The target is the PH domain of the Drosophila melanogaster protein daughter of sevenless.

Target sequence: RTFYEGWLIKSPPTKRIWRARWRRRYFTLKQGEIPEQFCLEYYTDHNCRKLKGVIDLDQCEQVDCGLRLENRKQKFQYMFDIKTPKRTYYLAAETEADMRDWVNCICQVCH

Starting nanobody (VHH), numbered sequentially along the chain: EVQLVESGGGLVQPGGSLRLSCAASGFKFYLFIMSWVRQAPGKGLEWVATIQNFLGEEYYVDSVKGRFTISRDNAKKSLYLQMNSLRAEDTAVYYCARGRVLRPRELKHPEFDHRGQGTLVTVSS

Backbone model:
Amino acid sequence: RTFYEGWLIKSPPTKRIWRARWRRRYFTLKQGEIPEQFCLEYYTDHNCRKLKGVIDLDQCEQVDCGLRLENRKQKFQYMFDIKTPKRTYYLAAETEADMRDWVNCICQVCH
Amino acid sequence: EVQLVESGGGLVQPGGSLRLSCAASGFKFYLFIMSWVRQAPGKGLEWVATIQNFLGEEYYVDSVKGRFTISRDNAKKSLYLQMNSLRAEDTAVYYCARGRVLRPRELKHPEFDHRGQGTLVTVSS
Repeated sequence: RTFYEGWLIKSPPTKRIWRARWRRRYFTLKQGEIPEQFCLEYYTDHNCRKLKGVIDLDQCEQVDCGLRLENRKQKFQYMFDIKTPKRTYYLAAETEADMRDWVNCICQVCH
Repeated sequence: EVQLVESGGGLVQPGGSLRLSCAASGFKFYLFIMSWVRQAPGKGLEWVATIQNFLGEEYYVDSVKGRFTISRDNAKKSLYLQMNSLRAEDTAVYYCARGRVLRPRELKHPEFDHRGQGTLVTVSS
């Protein structure tokens, strides 16, 4: 079941996040069948028909906010990251309030 | 605008009971850890209890364990504190507080960013 959802701009899977296109994805915070298991699933749209990826929040080691990024075509003011052993995901929200709400709910469920 | 309004305080005899309520508005109540904190006359703020939203876990200061029960109703945007077996030491102004969890695994003592004006509980003969 979905506890929270919304649009975020997600970093590309490359190390050169400054030069690659960031993608708008619809994120859902879901609890698995095990009560303390949580993940973020992200999709191409709000109908959640095409799953693009999953962030296992049991593997989340750190969440940081307050990052800013600007390049020729994009400016992200309300960023946070999710650090896992496999990858750091950088996410941008549309408003500071949205960013704070995402950080609050993710940190509540990180194991 | 975030608003938290406490109610249910009053004068009660030792051993008695009271139920405090907190009406929340102006924010997505269901996303936040909610707490009760209190301030006895001439003293600083003391954390009393916290309730997590997603898993429903409850945390209490040792002095109220077994006597107080925190609860919430997300549909009504309300937080409650059932206080039983009251003692003179429980006399305080009780505040409803909204918490944000800023770091993974830090649920007991979140960062409190808003509280109400409080409701006075007096336990006296």

All structures, and the effect of every substitution, are computational predictions rather than measurements.

## Design 1: R105→W

R105→W, in the binder's CDR3, ranks worse than the starting design, which remains the incumbent. The arginine hydrogen-bonds to the backbone of target C60 and H111 and rests against H111. With tryptophan, the binder cannot be placed reliably. A rigid ring probably cannot reproduce the hydrogen bonds of arginine's long, flexible side chain.

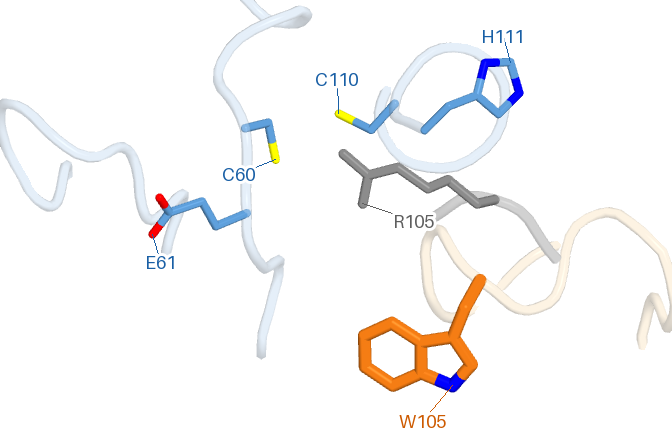
Binder R105→W, with the old side chain in gray, the new one in orange and target C60, E61, C110 and H111 in blue. Dashes in these pictures mark polar contacts in a single prediction; only those that persist from model to model count as bonds in the text.

## Design 2: R105→T

R105→T is predicted to destabilize the complex and is dropped. No dependable binding arrangement emerges, and threonine is likely too short to reach the target backbone that arginine engages. Neither a large aromatic nor a small polar residue stands in for arginine, which suggests that reach and hydrogen bonding matter together.

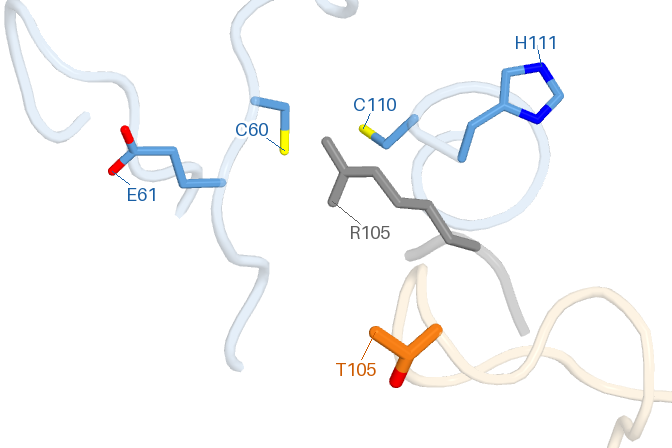
Binder R105→T with target C60, E61, C110 and H111.

## Design 3: R100→K

With R100→K in CDR3, the nanobody is predicted to bind worse. Binder R100 forms a salt bridge with target D101 and lies against target N104. It also touches the target's own R100 and hydrogen-bonds to its backbone, despite their like charges. The lysine variant's placement is uncertain, but it plausibly keeps the repulsion while losing some compensating contacts. The incumbent stays.

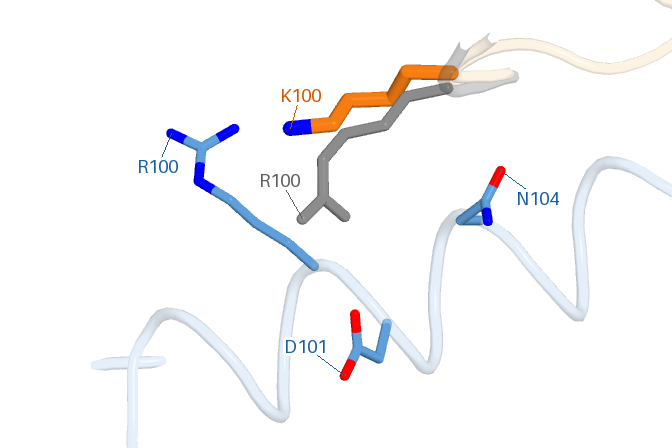
Binder R100→K with target R100, D101 and N104.

## Design 4: F54→R

The CDR2 substitution F54→R is predicted to be damaging and is not kept. Phenylalanine sits against a largely nonpolar patch formed by target F3, on a strand, and the helical residues C105, Q108 and V109. The arginine variant yields no trustworthy complex, consistent with the cost of putting a charge where an aromatic ring fits.

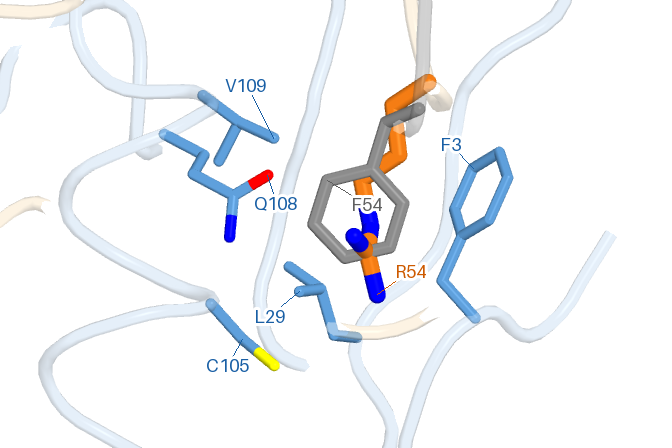
Binder F54→R with target F3, L29, C105, Q108 and V109.

## Design 5: L31→R

L31→R, in CDR1, ranks far worse than the incumbent. The leucine side chain nestles against target Y4, D101 and C105, while its backbone hydrogen-bonds to target N104 and Q108. Arginine might seem a partner for D101, but the variant has no well-defined binding mode. Its length and charge may disrupt both the packing and the adjoining backbone bonds.

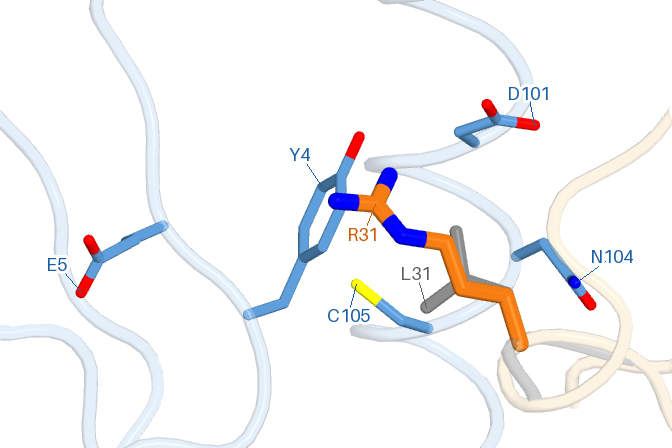
Binder L31→R, laid onto the earlier design's pose, with target Y4, E5, D101, N104 and C105.

## Design 6: I33→T

The modelled interface deteriorates with I33→T in CDR1, so the incumbent stands. Isoleucine leans on Q108 of the target helix, whereas the threonine variant is too uncertain to assign contacts. Threonine keeps the branched shape but is smaller and more polar, suggesting that nonpolar surface matters here.

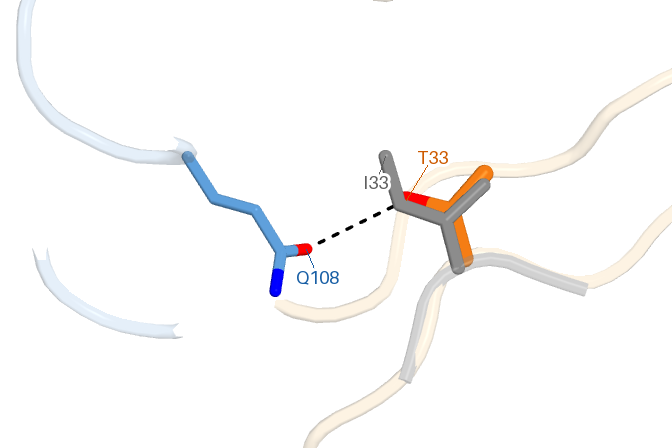
Binder I33→T with target Q108.

## Design 7: R103→Q

R103→Q, in CDR3, is predicted to be severely damaging and is discarded. The arginine only grazes target C107, yet with glutamine the binder has no reliable position on the target. The contacts do not explain so large a loss.

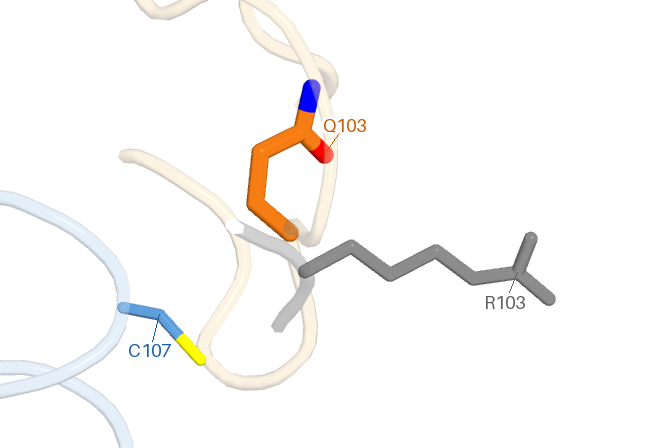
Binder R103→Q with target C107.

## Design 8: I33→H

The design carrying I33→H is predicted to bind far worse than the incumbent. A flat, polar ring replaces the aliphatic side chain that meets target Q108, and the binding geometry becomes uncertain. Taken with threonine, this points to a preference for a compact hydrophobic residue.

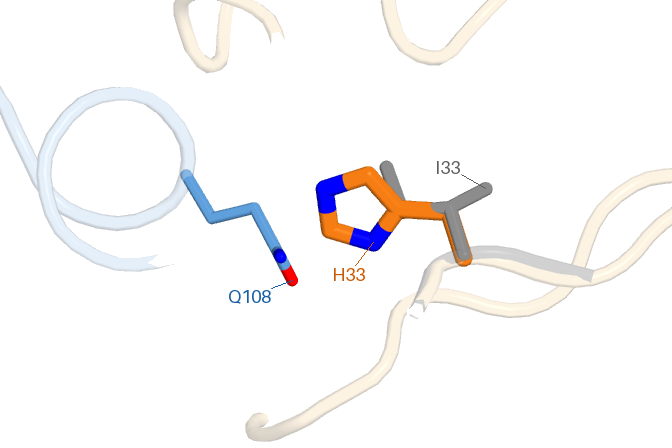
Binder I33→H, laid onto the earlier design's pose, with target Q108.

## Design 9: R100→E

R100→E is predicted to stabilize the complex, and this design becomes the incumbent. Glutamate gives up the salt bridge to target D101 and the hydrogen bond to the backbone of target R100. In exchange it forms a salt bridge with target R100, and it still rests on target N104. Turning repulsion into attraction is the likely benefit, one that lysine could not offer.

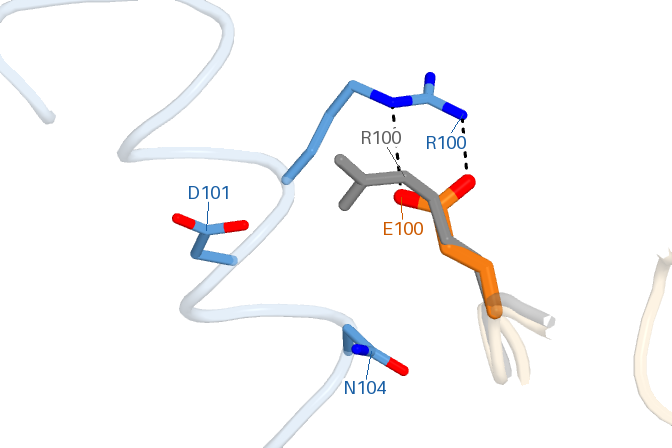
Binder R100→E with target R100, D101 and N104.

## Design 10: L31→R

L31→R, now made alongside binder E100, ranks far worse and is dropped again. In the incumbent, leucine contacts target Y4 and D101 and keeps its backbone hydrogen bonds to target N104 and Q108. Arginine leaves the complex poorly defined. The same result in both backgrounds suggests a local mismatch, whatever the charge at binder position 100.

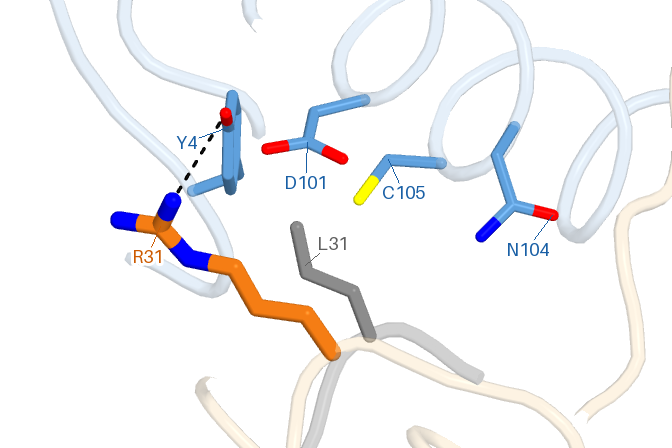
Binder L31→R with target Y4, D101, N104 and C105.

## Design 11: F32→L

With F32→L in CDR1, the modelled interface deteriorates sharply, and the incumbent is retained. Phenylalanine brushes target D101, N104 and Q108, while leucine keeps only a faint contact with N104. Such light contacts hardly account for the size of the effect. The ring may help to shape the loop that carries binder L31 and I33.

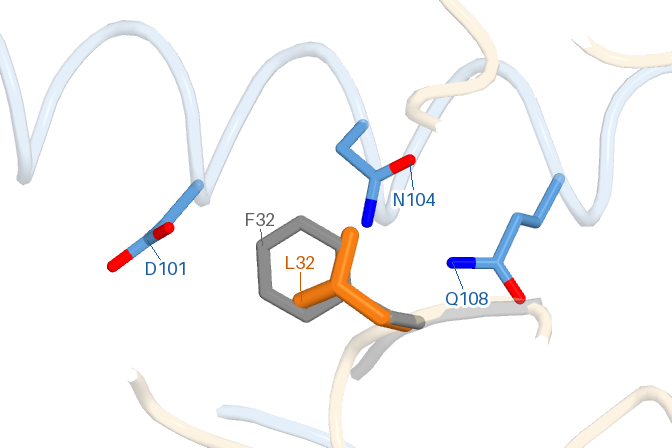
Binder F32→L with target D101, N104 and Q108.

## Design 12: F32→H

F32→H ranks worse than the incumbent. Histidine retains glancing contacts with target D101 and N104 but loses the one with Q108. The penalty is smaller than with leucine, so a flat aromatic ring may matter more here than hydrophobicity alone.

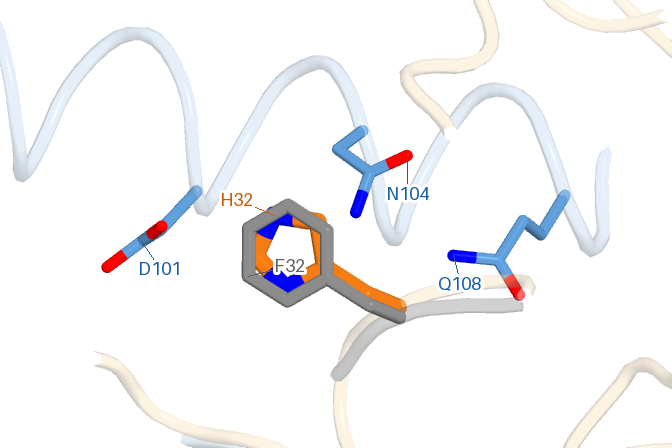
Binder F32→H with target D101, N104 and Q108.

## Design 13: E100→N

E100→N is predicted to destabilize the complex, so glutamate stays. Neutral asparagine loses the salt bridge and only skims target R100 and N104. Further along CDR3, binder P104 loses contact with target V63, and binder R105 loses a backbone-to-backbone hydrogen bond with target C110. The negative charge appears useful in itself, perhaps also by holding the loop in place.

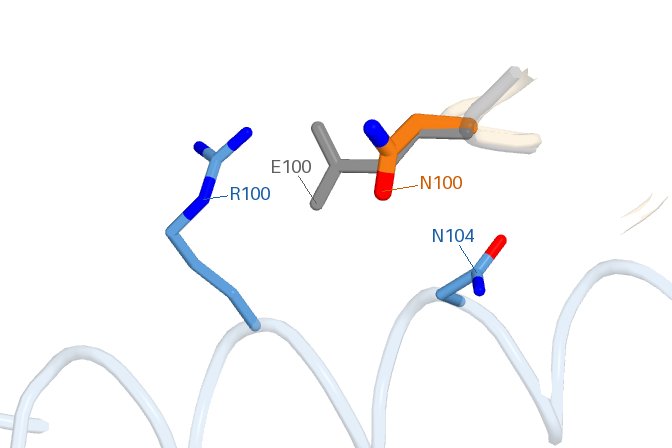
Binder E100→N with target R100 and N104.

## Design 14: L55→N

L55→N, in CDR2, is predicted to be tolerated, ranking about level with the incumbent without replacing it. Leucine's packing against target F38 gives way to a slight contact between asparagine and target E36. Elsewhere, binder L102 gains contact with target V103, while binder R105 loses its backbone bond to target C110 and its packing against H111. The leucine contact seems dispensable, although these shifts may offset one another.

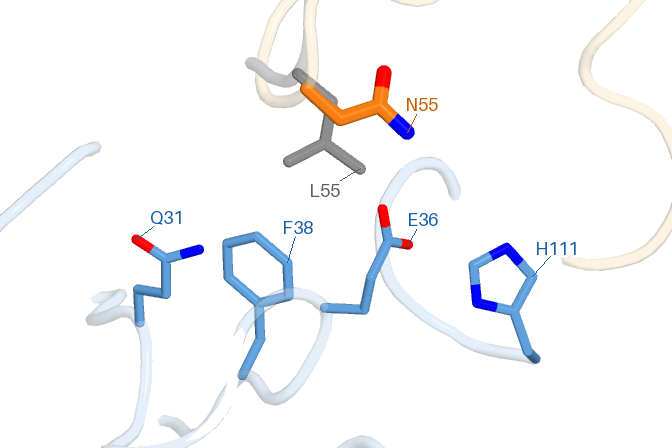
Binder L55→N with target Q31, E36, F38 and H111.

## Design 15: V101→P

V101→P, in CDR3, is predicted to destabilize the complex greatly and is not carried forward. Valine lies against target C107 and Q108, and its backbone hydrogen-bonds to target N104. The proline variant cannot be positioned with confidence. Proline lacks an amide hydrogen and restricts the backbone, so it may break that bond or bend the loop away from the helix.

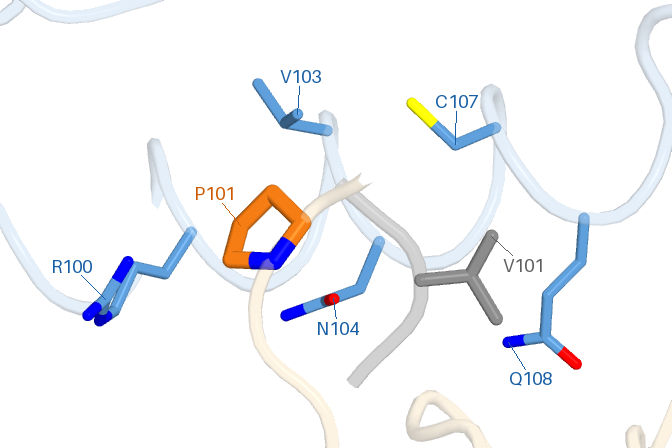
Binder V101→P with target R100, V103, N104, C107 and Q108.

## Design 16: L107→P

With L107→P in CDR3, the modelled interface improves, and the substitution joins E100 in a new incumbent. Leucine touches target Q108, whereas proline makes no consistent contact with the target. Binder L31 regains contact with target C105, and binder F54 loses contact with Q108. This exchange does not clearly explain the gain, though proline may favor a loop shape that suits the complex.

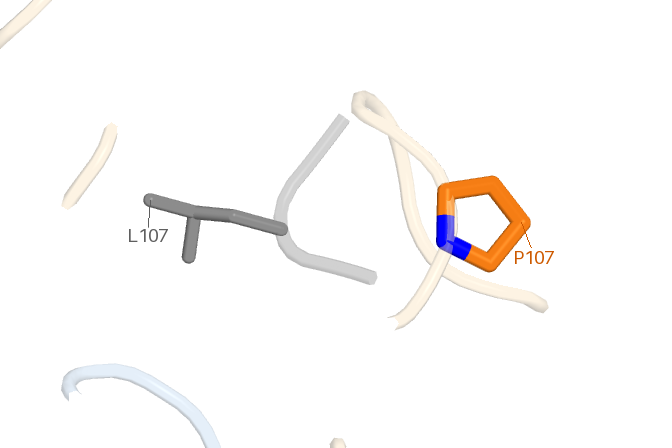
Binder L107→P, with the old binder laid onto the new pose and no target residue near enough to be drawn.

## Design 17: N53→P

N53→P, in CDR2, is predicted to be advantageous, and the incumbent now carries it with E100 and P107. Asparagine hydrogen-bonds to target Q108, while proline presses against the same residue. Nonpolar packing, possibly helped by a stiffer backbone next to binder F54, seems to outweigh the lost hydrogen bond.

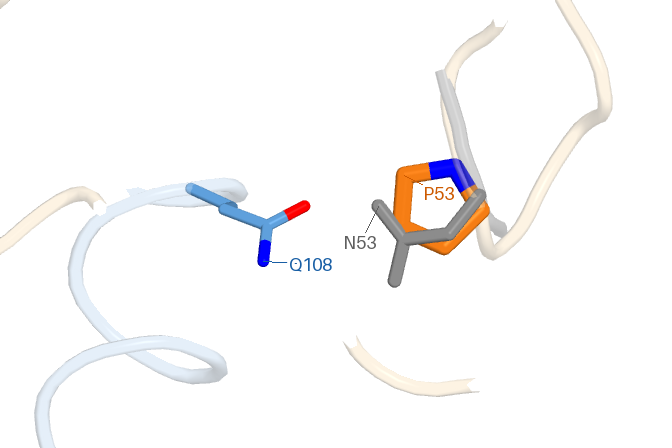
Binder N53→P with target Q108.

## Design 18: F32→Y

F32→Y ranks about the same as the incumbent and is not adopted. Both rings lie against target N104. The tyrosine hydroxyl adds a hydrogen bond to target D101, while binder E100 loses its packing against N104, and the two changes may cancel. Alongside leucine and histidine, this suggests that a six-membered aromatic ring is the useful feature.

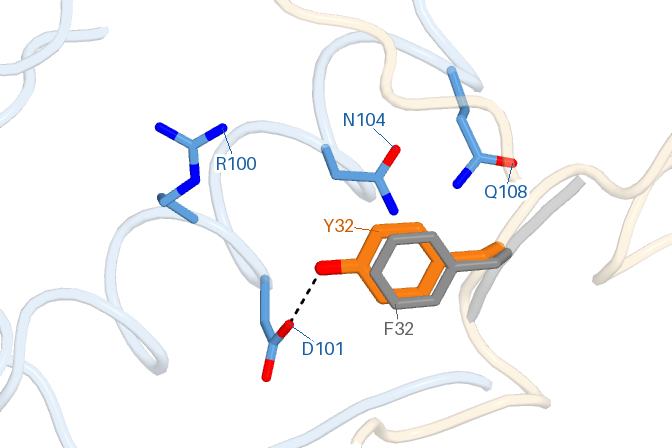
Binder F32→Y with target R100, D101, N104 and Q108.

## Design 19: E57→Y

The CDR2 substitution E57→Y is predicted to be roughly neutral, leaving the incumbent unchanged. Glutamate sits near the like-charged target E36, whereas tyrosine hydrogen-bonds to E36 and lies against it. The seemingly better chemistry brings no clear gain, perhaps because E36 lies in a loop where movement or solvent softens the repulsion.

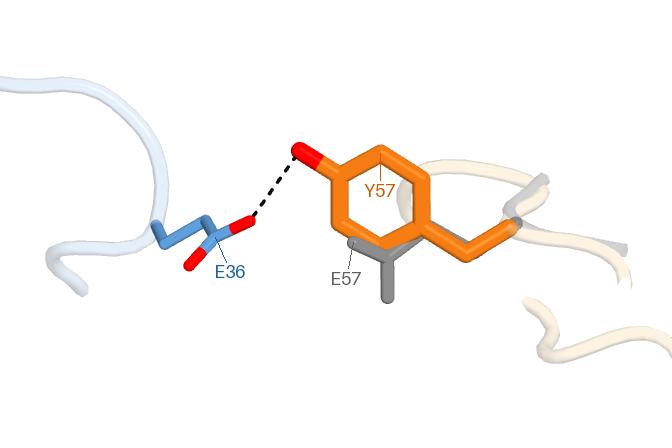
Binder E57→Y with target E36.

## The final incumbent

The best of the series is design 17, which combines R100→E, L107→P and N53→P. It ranks far better than the start, and its interface is predicted with confidence.

Final sequence: EVQLVESGGGLVQPGGSLRLSCAASGFKFYLFIMSWVRQAPGKGLEWVATIQPFLGEEYYVDSVKGRFTISRDNAKKSLYLQMNSLRAEDTAVYYCARGEVLRPREPKHPEFDHRGQGTLVTVSS

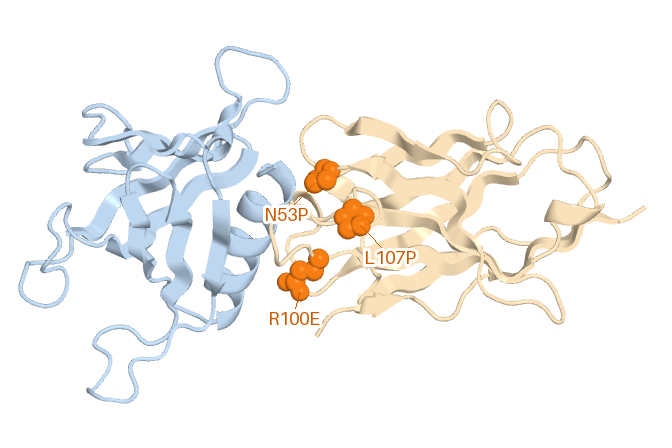
The whole final complex, with the target in pale blue, the binder in pale orange and the side chains that differ from the start as orange spheres.

## What the predictions favor

The predictions favor a binder that gathers all three CDRs around the target helix running from D98 to V109. In CDR1, binder K28 forms salt bridges with target D98 and D101 and joins binder Y30 against target Y4, though neither position is varied here. The preferred residues that follow are leucine at 31, phenylalanine or tyrosine at 32 and isoleucine at 33. In CDR2, proline suits position 53, against target Q108. Phenylalanine suits 54, where it covers target F3, L29, F38, C105, Q108 and V109. Binder positions 55 and 57 tolerate the substitutions tried.

In CDR3, the predictions favor a negative charge at 100, facing target R100, and a residue at 101 whose backbone can hydrogen-bond to target N104. Binder L102 and P104 add nonpolar packing, the former on target V103 and the latter on target Q62, V63, C107 and C110. Arginine is preferred at 105, where it reaches the backbone of target H111, and at 103, for reasons the contacts leave open. Proline is favored at 107 despite making no lasting contact.

The substitutions to avoid in the binder are arginine at the hydrophobic positions 31 and 54, polar residues at 33, a positive or neutral replacement for E100, and proline at 101. Light contact with the target does not make a position free to change, since F32→L and R103→Q both carry large predicted penalties.